Mutational analysis of a minibinder against an ApaG domain

The target was the ApaG domain from Dillenia turbinata.

Target sequence: MVNQNWGFEDYEEAARIRDSLRSFEEDMPVLRLRRLMKEAVVDERFEDAARYRDELKEIAPHSLLKCTSDATTLGIRVQVRSVYIEGRSQPFKGQYYFAYRIRIINNSDRPVQLLRRHWIITDAKGKTENIWGFGVIGEQPVILPKTGFEYSSACPLSTPNGRMEGDFEMKHIDRYV

Starting binder sequence: MKKFIDLSEFDYEKAGEILKEEAENGLIIDPYGNLITEEEAEESIKKNKSLRIPVLIIFIPIN

Folding the sequences together gives this model.
Amino acid sequence: MVNQNWGFEDYEEAARIRDSLRSFEEDMPVLRLRRLMKEAVVDERFEDAARYRDELKEIAPHSLLKCTSDATTLGIRVQVRSVYIEGRSQPFKGQYYFAYRIRIINNSDRPVQLLRRHWIITDAKGKTENIWGFGVIGEQPVILPKTGFEYSSACPLSTPNGRMEGDFEMKHIDRYV
Amino acid sequence: MKKFIDLSEFDYEKAGEILKEEAENGLIIDPYGNLITEEEAEESIKKNKSLRIPVLIIFIPIN
């Protein structure tokens, strides 16, 4: 593990291996702790469950967040669900794929048109990407009162955890606007 | 009950490529598909009185 006979290139290689092992161990502990916590709750071993939760908070606090959300703003309800695509991800290559589905429900009394999306994608290392995209999935849907629009997409990450935050820009399209 | 996402029919590679392309280009697109600056984007939002509907998506490698 530790290389005591180093040259410049040997020292850099040892550091790279150490960093890779550290990243791998972080991914394994989160998955292990989540499983153990779930099992402890099912078994009603609540002191164990609390300990696993506290360990998760220490090493990966965002891992306790839900991969679903449901919020309403100005009568527009947005529901989101995400899922990790294990079969298409390659953790050893730093490739982590996530799919997500967004459901938008217009609970207001005015029609709206979705014009743009603004995404800030943050990986587990704090690296961000900004996106200002035309509509969603190539469309600018009109969402009438008491109707909705739903779509799926994917987000590739270089780390096993991350988030996408931002907003949809919408415009009222009734006759007086 | 249907699956959350039908992965057998979902082209996640194409969706991911589009997202990467949008991020790498750093482009700001107005509602009509035209390239604009950040200043123009902020002016457009104010002028049009556009609604901004927040969204948060959490990615965790455990389902």

All structures, and all gains, losses and unchanged outcomes, were computed rather than measured.

The first design carried I28L, at a binder loop position where isoleucine rested against target Trp132. Predicted binding was essentially unchanged, and the starting sequence remained the current lead. Leucine met the same tryptophan, suggesting that either aliphatic shape suited this contact.

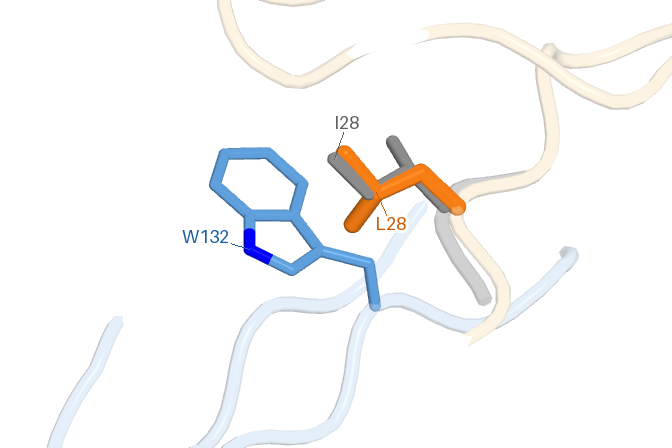
I28L beside target Trp132, with the old binder laid onto the new pose, the old side chain in gray, the new in orange and the target residue in blue. Dashes in these pictures mark polar contacts in a single prediction; some don't hold up in repeat predictions, and the text doesn't count them.

L51P and P54F altered the binder's strand, where Leu51 touched target Met170 and His172 and paired with the Met170 backbone, and Pro54 touched target Thr73. This design came out behind in the prediction and could not be placed reliably. Proline lacks the amide hydrogen used in strand pairing, a plausible cause, although P54F may have contributed.

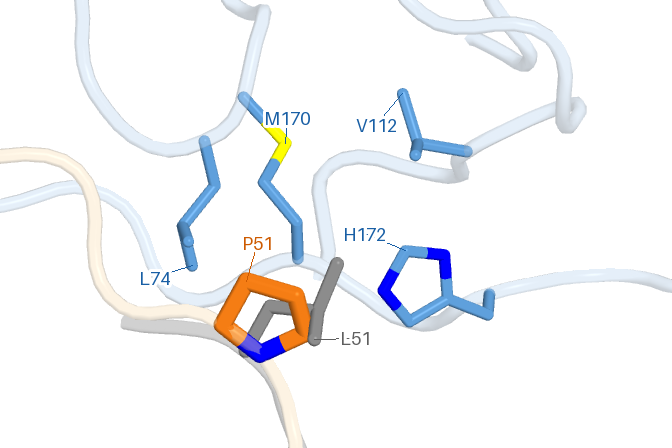
L51P with target Leu74, Val112, Met170 and His172.

The next design combined Y12H, E22A and A23M in the first helix with P54H. On the target, Tyr12 had contacted Ile85 and Arg88, Glu22 had formed a salt bridge to Arg117, Ala23 had met Glu129 and Ile131, and Pro54 had met Thr73. By the model, the variant was less likely to bind. Its pose was too uncertain to trace the loss to any one mutation.

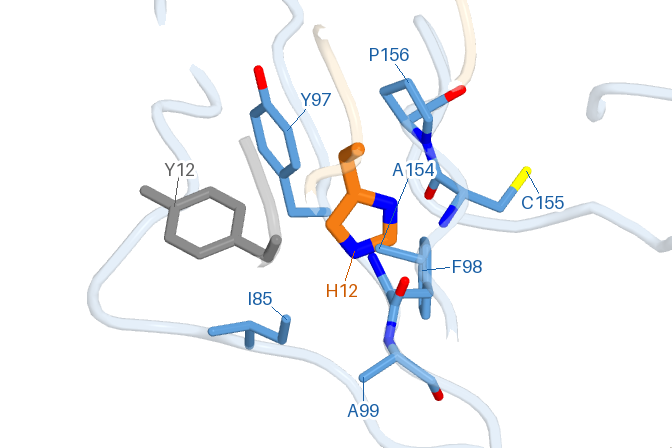
Y12H laid onto the earlier pose, near target Ile85, Tyr97, Phe98 and Cys155.

L51V shortened the strand residue lying against target Met170 and His172. The prediction hardly moved, and the mutation was not kept. Val51 preserved the backbone pairing and exchanged target His172 for Leu74, apparently an even trade.

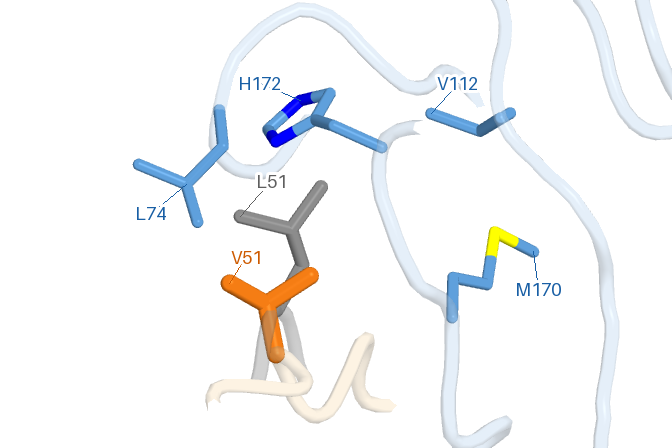
L51V with target Leu74, Val112, Met170 and His172.

A15Q lengthened a helix residue that only grazed target Ser153 and Ala154. It was predicted to strengthen binding, and the design became the current lead. Gln15 found no stable partner, but the pose shifted: binder Leu19 gained target Val83 and Arg101, while binder Phe10 left target Ser152 and Ser153. The benefit was therefore probably indirect.

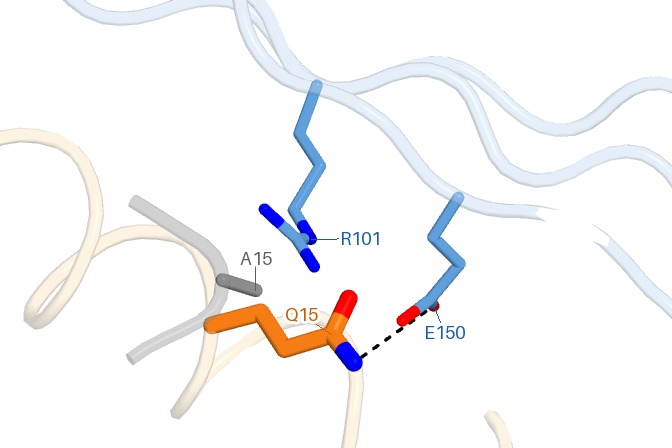
A15Q near target Arg101 and Glu150, with the old binder laid onto the new pose.

G33E and L51Y were introduced together. The backbone of loop residue Gly33 bonded to target Arg117, while Leu51 now lay against target Leu74, Met170 and His172. The pair came out ahead in the prediction and was carried forward. Glu33 kept the backbone bond, and Tyr51 retained the packing while adding a hydrogen bond to target His172. A ring with a polar tip may suit this partly hydrophobic site, though neither mutation was tested alone.

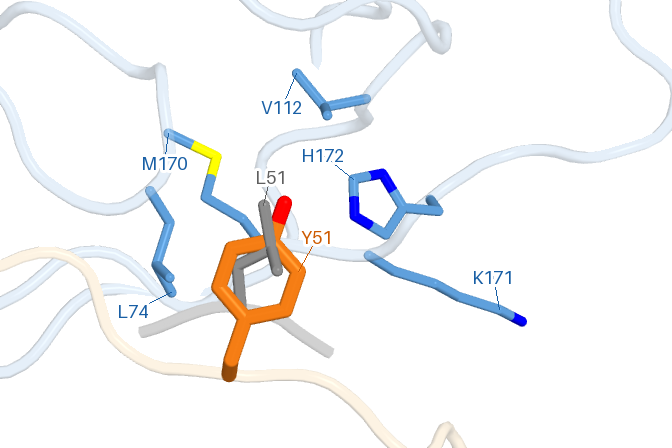
L51Y with target Leu74, Met170, Lys171 and His172.

P31K and I45A replaced a loop proline that contacted target Arg117 and Met164 and a second-helix isoleucine that leaned on target Glu169. The resulting design was more likely to bind, by the model, and took over as the current lead. Lys31 lay along target Ile121 and Pro156 and formed a salt bridge with Glu129, while binder Asp30 gained a hydrogen bond to target Trp119. Ala45 scarcely reached its former partner. Lysine's long, charged side chain plausibly suited the mixed surface, but the two effects were not separated.

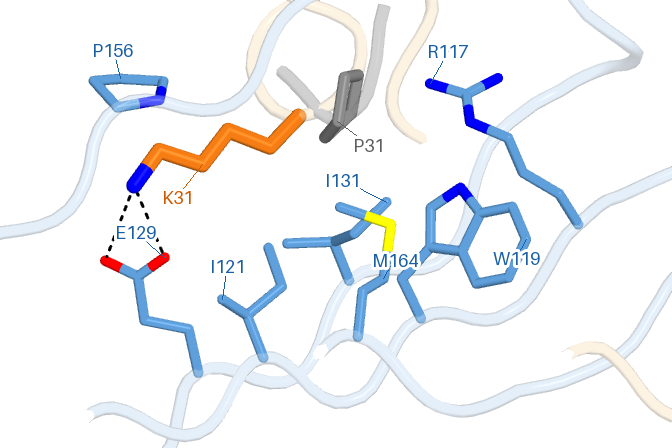
P31K with target Arg117, Trp119, Ile121, Glu129 and Pro156.

L35Y enlarged a loop residue resting on target Ile131. It was predicted to weaken binding greatly. Tyr35 still touched Ile131, so the local contact did not explain the result. Elsewhere, binder Glu24 lost its backbone bond to target Arg88 and binder Leu27 left target Ser152 and Ser153, suggesting that the ring disturbed the seating of the loop.

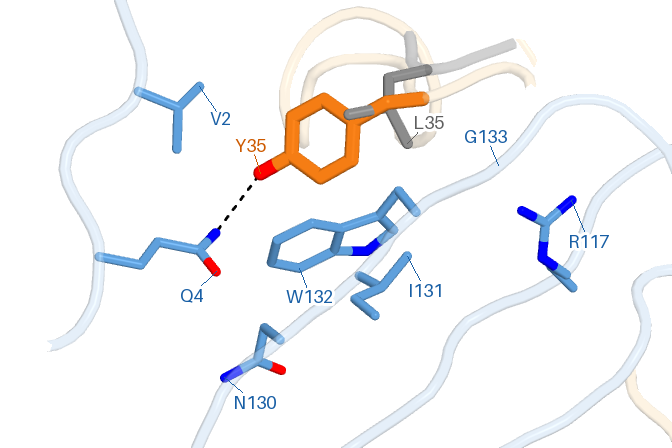
L35Y with target Arg117, Asn130, Ile131 and Trp132.

G16D and E24Y changed the first helix, where Gly16 brushed target Arg81 and Val83 and the Glu24 backbone bonded to target Arg88. The design fell behind the current lead in the prediction. Asp16 gained a salt bridge to target Arg81, and Tyr24 met target Ile85 and Gly87. However, binder Leu27 lost its hold on the target segment from Ser152 to Ala154, which may have outweighed these additions.

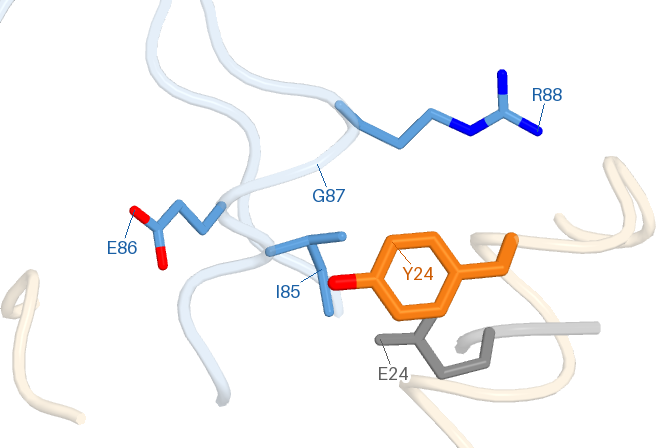
E24Y with target Ile85, Glu86, Gly87 and Arg88.

L27I and I28P addressed that same target segment, which Leu27 covered with its side chain and Ile28 engaged through backbone hydrogen bonds. The design finished about level in the prediction and was not adopted. Both new residues reproduced the old contacts, implying that the loop could accommodate proline's restricted backbone.

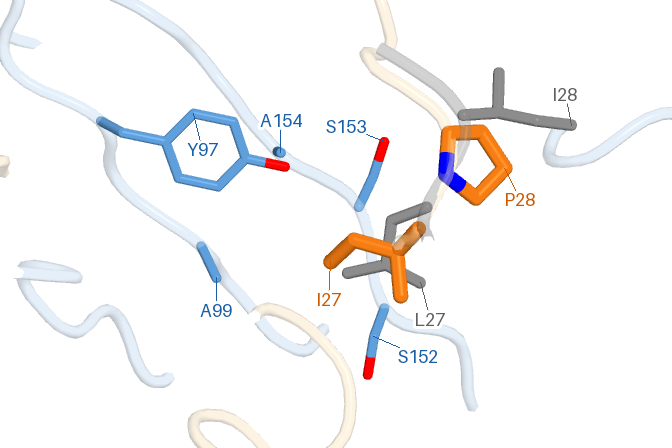
L27I and I28P with target Tyr97, Ala99, Ser152, Ser153 and Ala154.

G16Q was then paired with L27I, replacing the glycine near target Arg81 and Val83 and the leucine on target Ser152 to Ala154. By the model, this design was far less likely to bind. Gln16 bonded to the backbone of target Ser82, but Ile27 had no lasting contact, and binder Ala23 and Glu24 lost their bonds to target Arg88. Because Ile27 had been tolerated beside Pro28, the penalty seemed to depend on the combination.

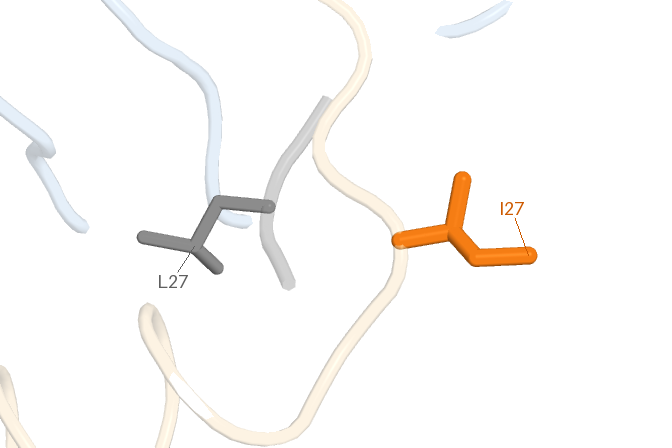
L27I, with the old binder laid onto the new pose and no target residue near enough to draw.

Y12W and L27Y introduced larger aromatic residues. Tyr12 had touched target Lys66 and Thr68 and hydrogen-bonded to Cys67 and Arg81, while Leu27 had covered target Ser152 to Ala154. Weaker binding was predicted. Trp12 lay against target Thr68 and Gln79 to Arg81 without either hydrogen bond, Tyr27 found no steady partner, and binder Ile28 lost its backbone bonds. Either the missing hydroxyl at position 12 or the rearranged loop could have been responsible.

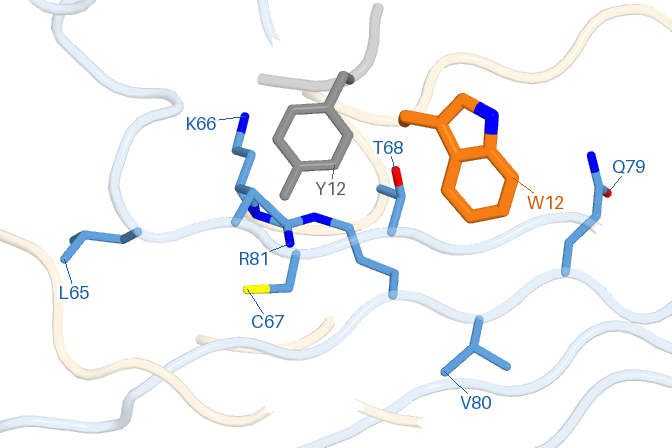
Y12W with target Lys66, Cys67, Thr68, Gln79 and Arg81.

Another design combined F10L, I29K, E33A and F59L. Phe10 had occupied a hydrophobic target patch of Met37, Val41, Phe46 and Ala49, Ile29 had touched target Pro156, and the Glu33 backbone had bonded to target Arg117. Phe59 had sat among target residues including Ser82, Phe98, Tyr100 and Leu157. The set came out behind in the prediction. Leu10 disengaged, Lys29 exchanged its packing for a backbone bond to target Ser153, and Leu59 no longer reached target Ser82 or Tyr100, while Ala33 kept its bond. The leucines may have underfilled the aromatic sites, though no single cause was isolated.

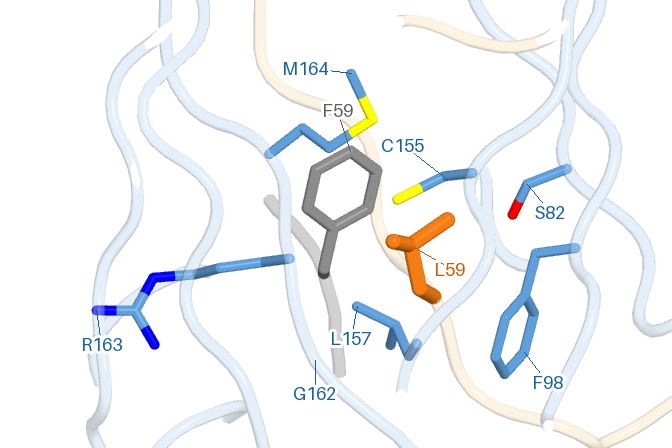
F59L with target Ser82, Phe98, Cys155, Leu157 and Met164.

E22A and L27F replaced a helix glutamate, now salt-bridged to target Arg101 and hydrogen-bonded to Ser152, and the leucine on target Ser152 to Ala154. The pair was predicted to weaken binding sharply. Ala22 made no stable contact. Phe27 kept the old packing and reached target Tyr97 and Ala99, but binder Ile28 lost its pairing with target Ala154. The extra reach probably failed to repay the lost polar interactions.

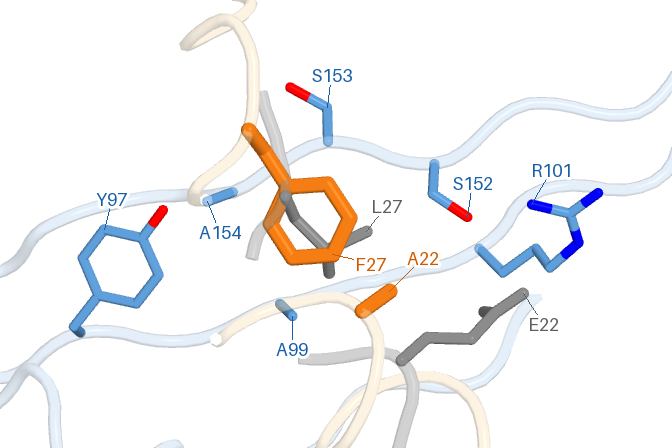
L27F and E22A with target Tyr97, Ala99, Arg101 and Ser152 to Ala154.

I53H changed a strand residue nestled against target Thr73, Ile76 and Met170. The model rated the design less likely to bind. His53 touched more of the target and bonded to the backbone of its Ala71, Thr73 and Ile76, but binder Glu24 and Leu27 lost contacts. Burying a polar ring in this largely nonpolar site may have cost more than the bonds returned.

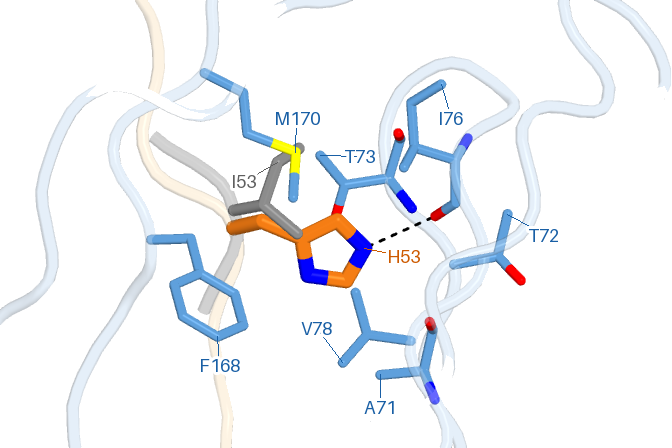
I53H with target Ala71, Thr73, Ile76, Val78 and Met170.

S44T added a methyl group to a second-helix serine that hydrogen-bonded to target Arg116. In the prediction, it came out behind. Thr44 lost that bond and only skimmed target Glu169, perhaps because branching turned its hydroxyl away. Binder Glu24 and Leu27 again lost contacts.

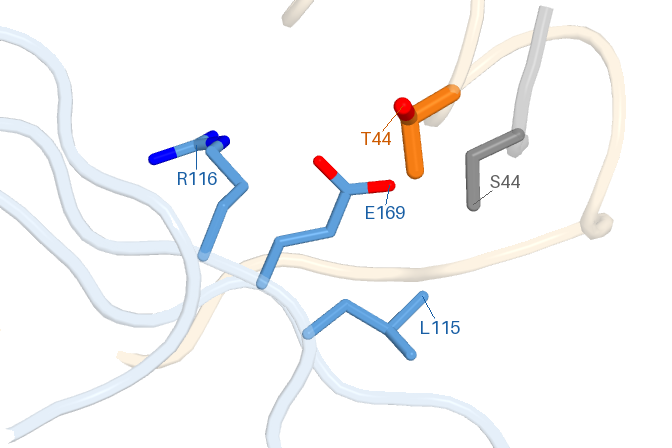
S44T with target Leu115, Arg116 and Glu169.

E9N and I53M replaced a helix glutamate salt-bridged to target Arg53 and the isoleucine against target Thr73, Ile76 and Met170. Together they were predicted to weaken binding. Asn9 had no persistent partner, and Met53 exchanged target Met170 for Val78. Loss of the charge pair or a poorer fit of the flexible methionine could have accounted for this.

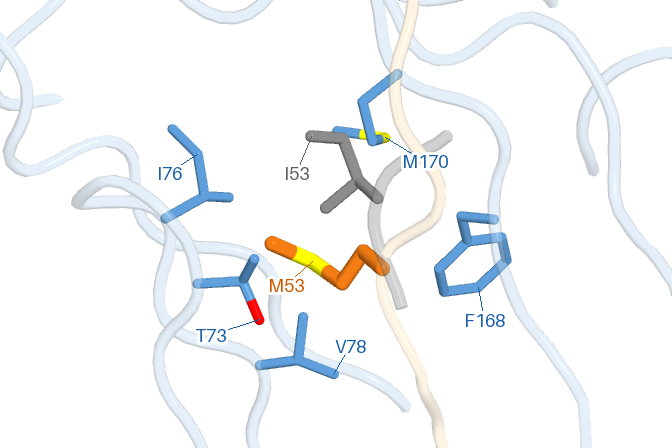
I53M with target Thr73, Ile76, Val78, Phe168 and Met170.

E33D and E38P altered the loop residue bonded to target Arg117 and a second-helix residue resting on target Trp132. This design was less likely to bind, by the model. Both contacts survived, and Asp33 added a bond to the backbone of target Gly138. The local changes offered no explanation, although the losses at binder Glu24 and Leu27 recurred.

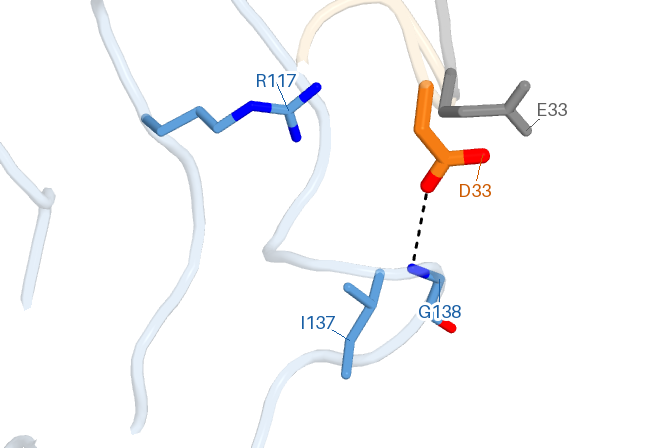
E33D with target Arg117, Ile137 and Gly138.

G16Q, I28P, E38Q and R52K were combined next. Gly16 had lain near target Arg81 and Val83, Ile28 had bonded to target Ser153 and Ala154, and Glu38 and Arg52 had touched target Trp132 and Asp167, respectively. The design came out ahead in the prediction and became the current lead. Gln16 bonded to the backbone of target Ser82, neighboring Gln15 reached target Arg81, and the other mutated positions kept their partners. Proline may have steadied the loop enough to accommodate Gln16, but the individual contributions remained unresolved.

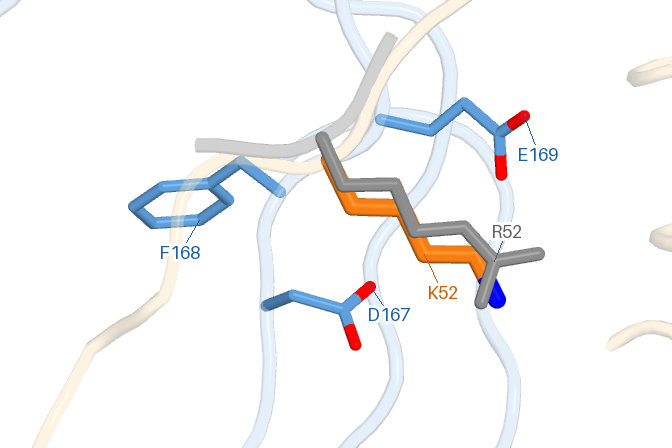
R52K with target Asp167, Phe168 and Glu169.

This design was the best overall and was predicted to bind far better than the start. It carried A15Q, G16Q, I28P, P31K, G33E, E38Q, I45A, L51Y and R52K.

Final binder sequence: MKKFIDLSEFDYEKQQEILKEEAENGLPIDKYENLITQEEAEESAKKNKSYKIPVLIIFIPIN

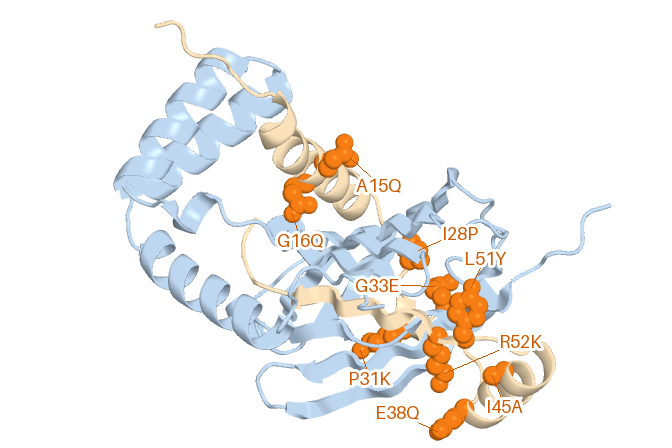
The final complex, with the target in pale blue, the binder in pale orange and side chains differing from the start as orange spheres.

Taken together, the predictions favored a binder strand paired with the target backbone from Gly162 to Met170. It presented Tyr51 toward target His172, branched aliphatic residues at 53, 55 and 57, and phenylalanine at 59. On the first helix, the favored arrangement placed Phe10 and Leu19 on hydrophobic surfaces, Tyr12 and Gln16 within hydrogen-bonding reach of the target backbone, and glutamates at 9 and 22 opposite target Arg53 and Arg101. Glutamine was preferred to alanine at 15. In the loop, the best design held Leu27 and Pro28 along target Ser152 to Ala154, Asp30 against target Arg117 and Lys31 against target Glu129.

The predictions argued most directly against tyrosine at binder position 35, histidine at 53 and threonine at 44. Proline at 51, and removal of the acidic or aromatic anchors, were disfavored only in combination with other mutations. Added contacts often accompanied weaker predicted binding when binder Glu24 and Leu27 lost theirs, so the model appeared to favor changes that left this junction of helix and loop seated on the target.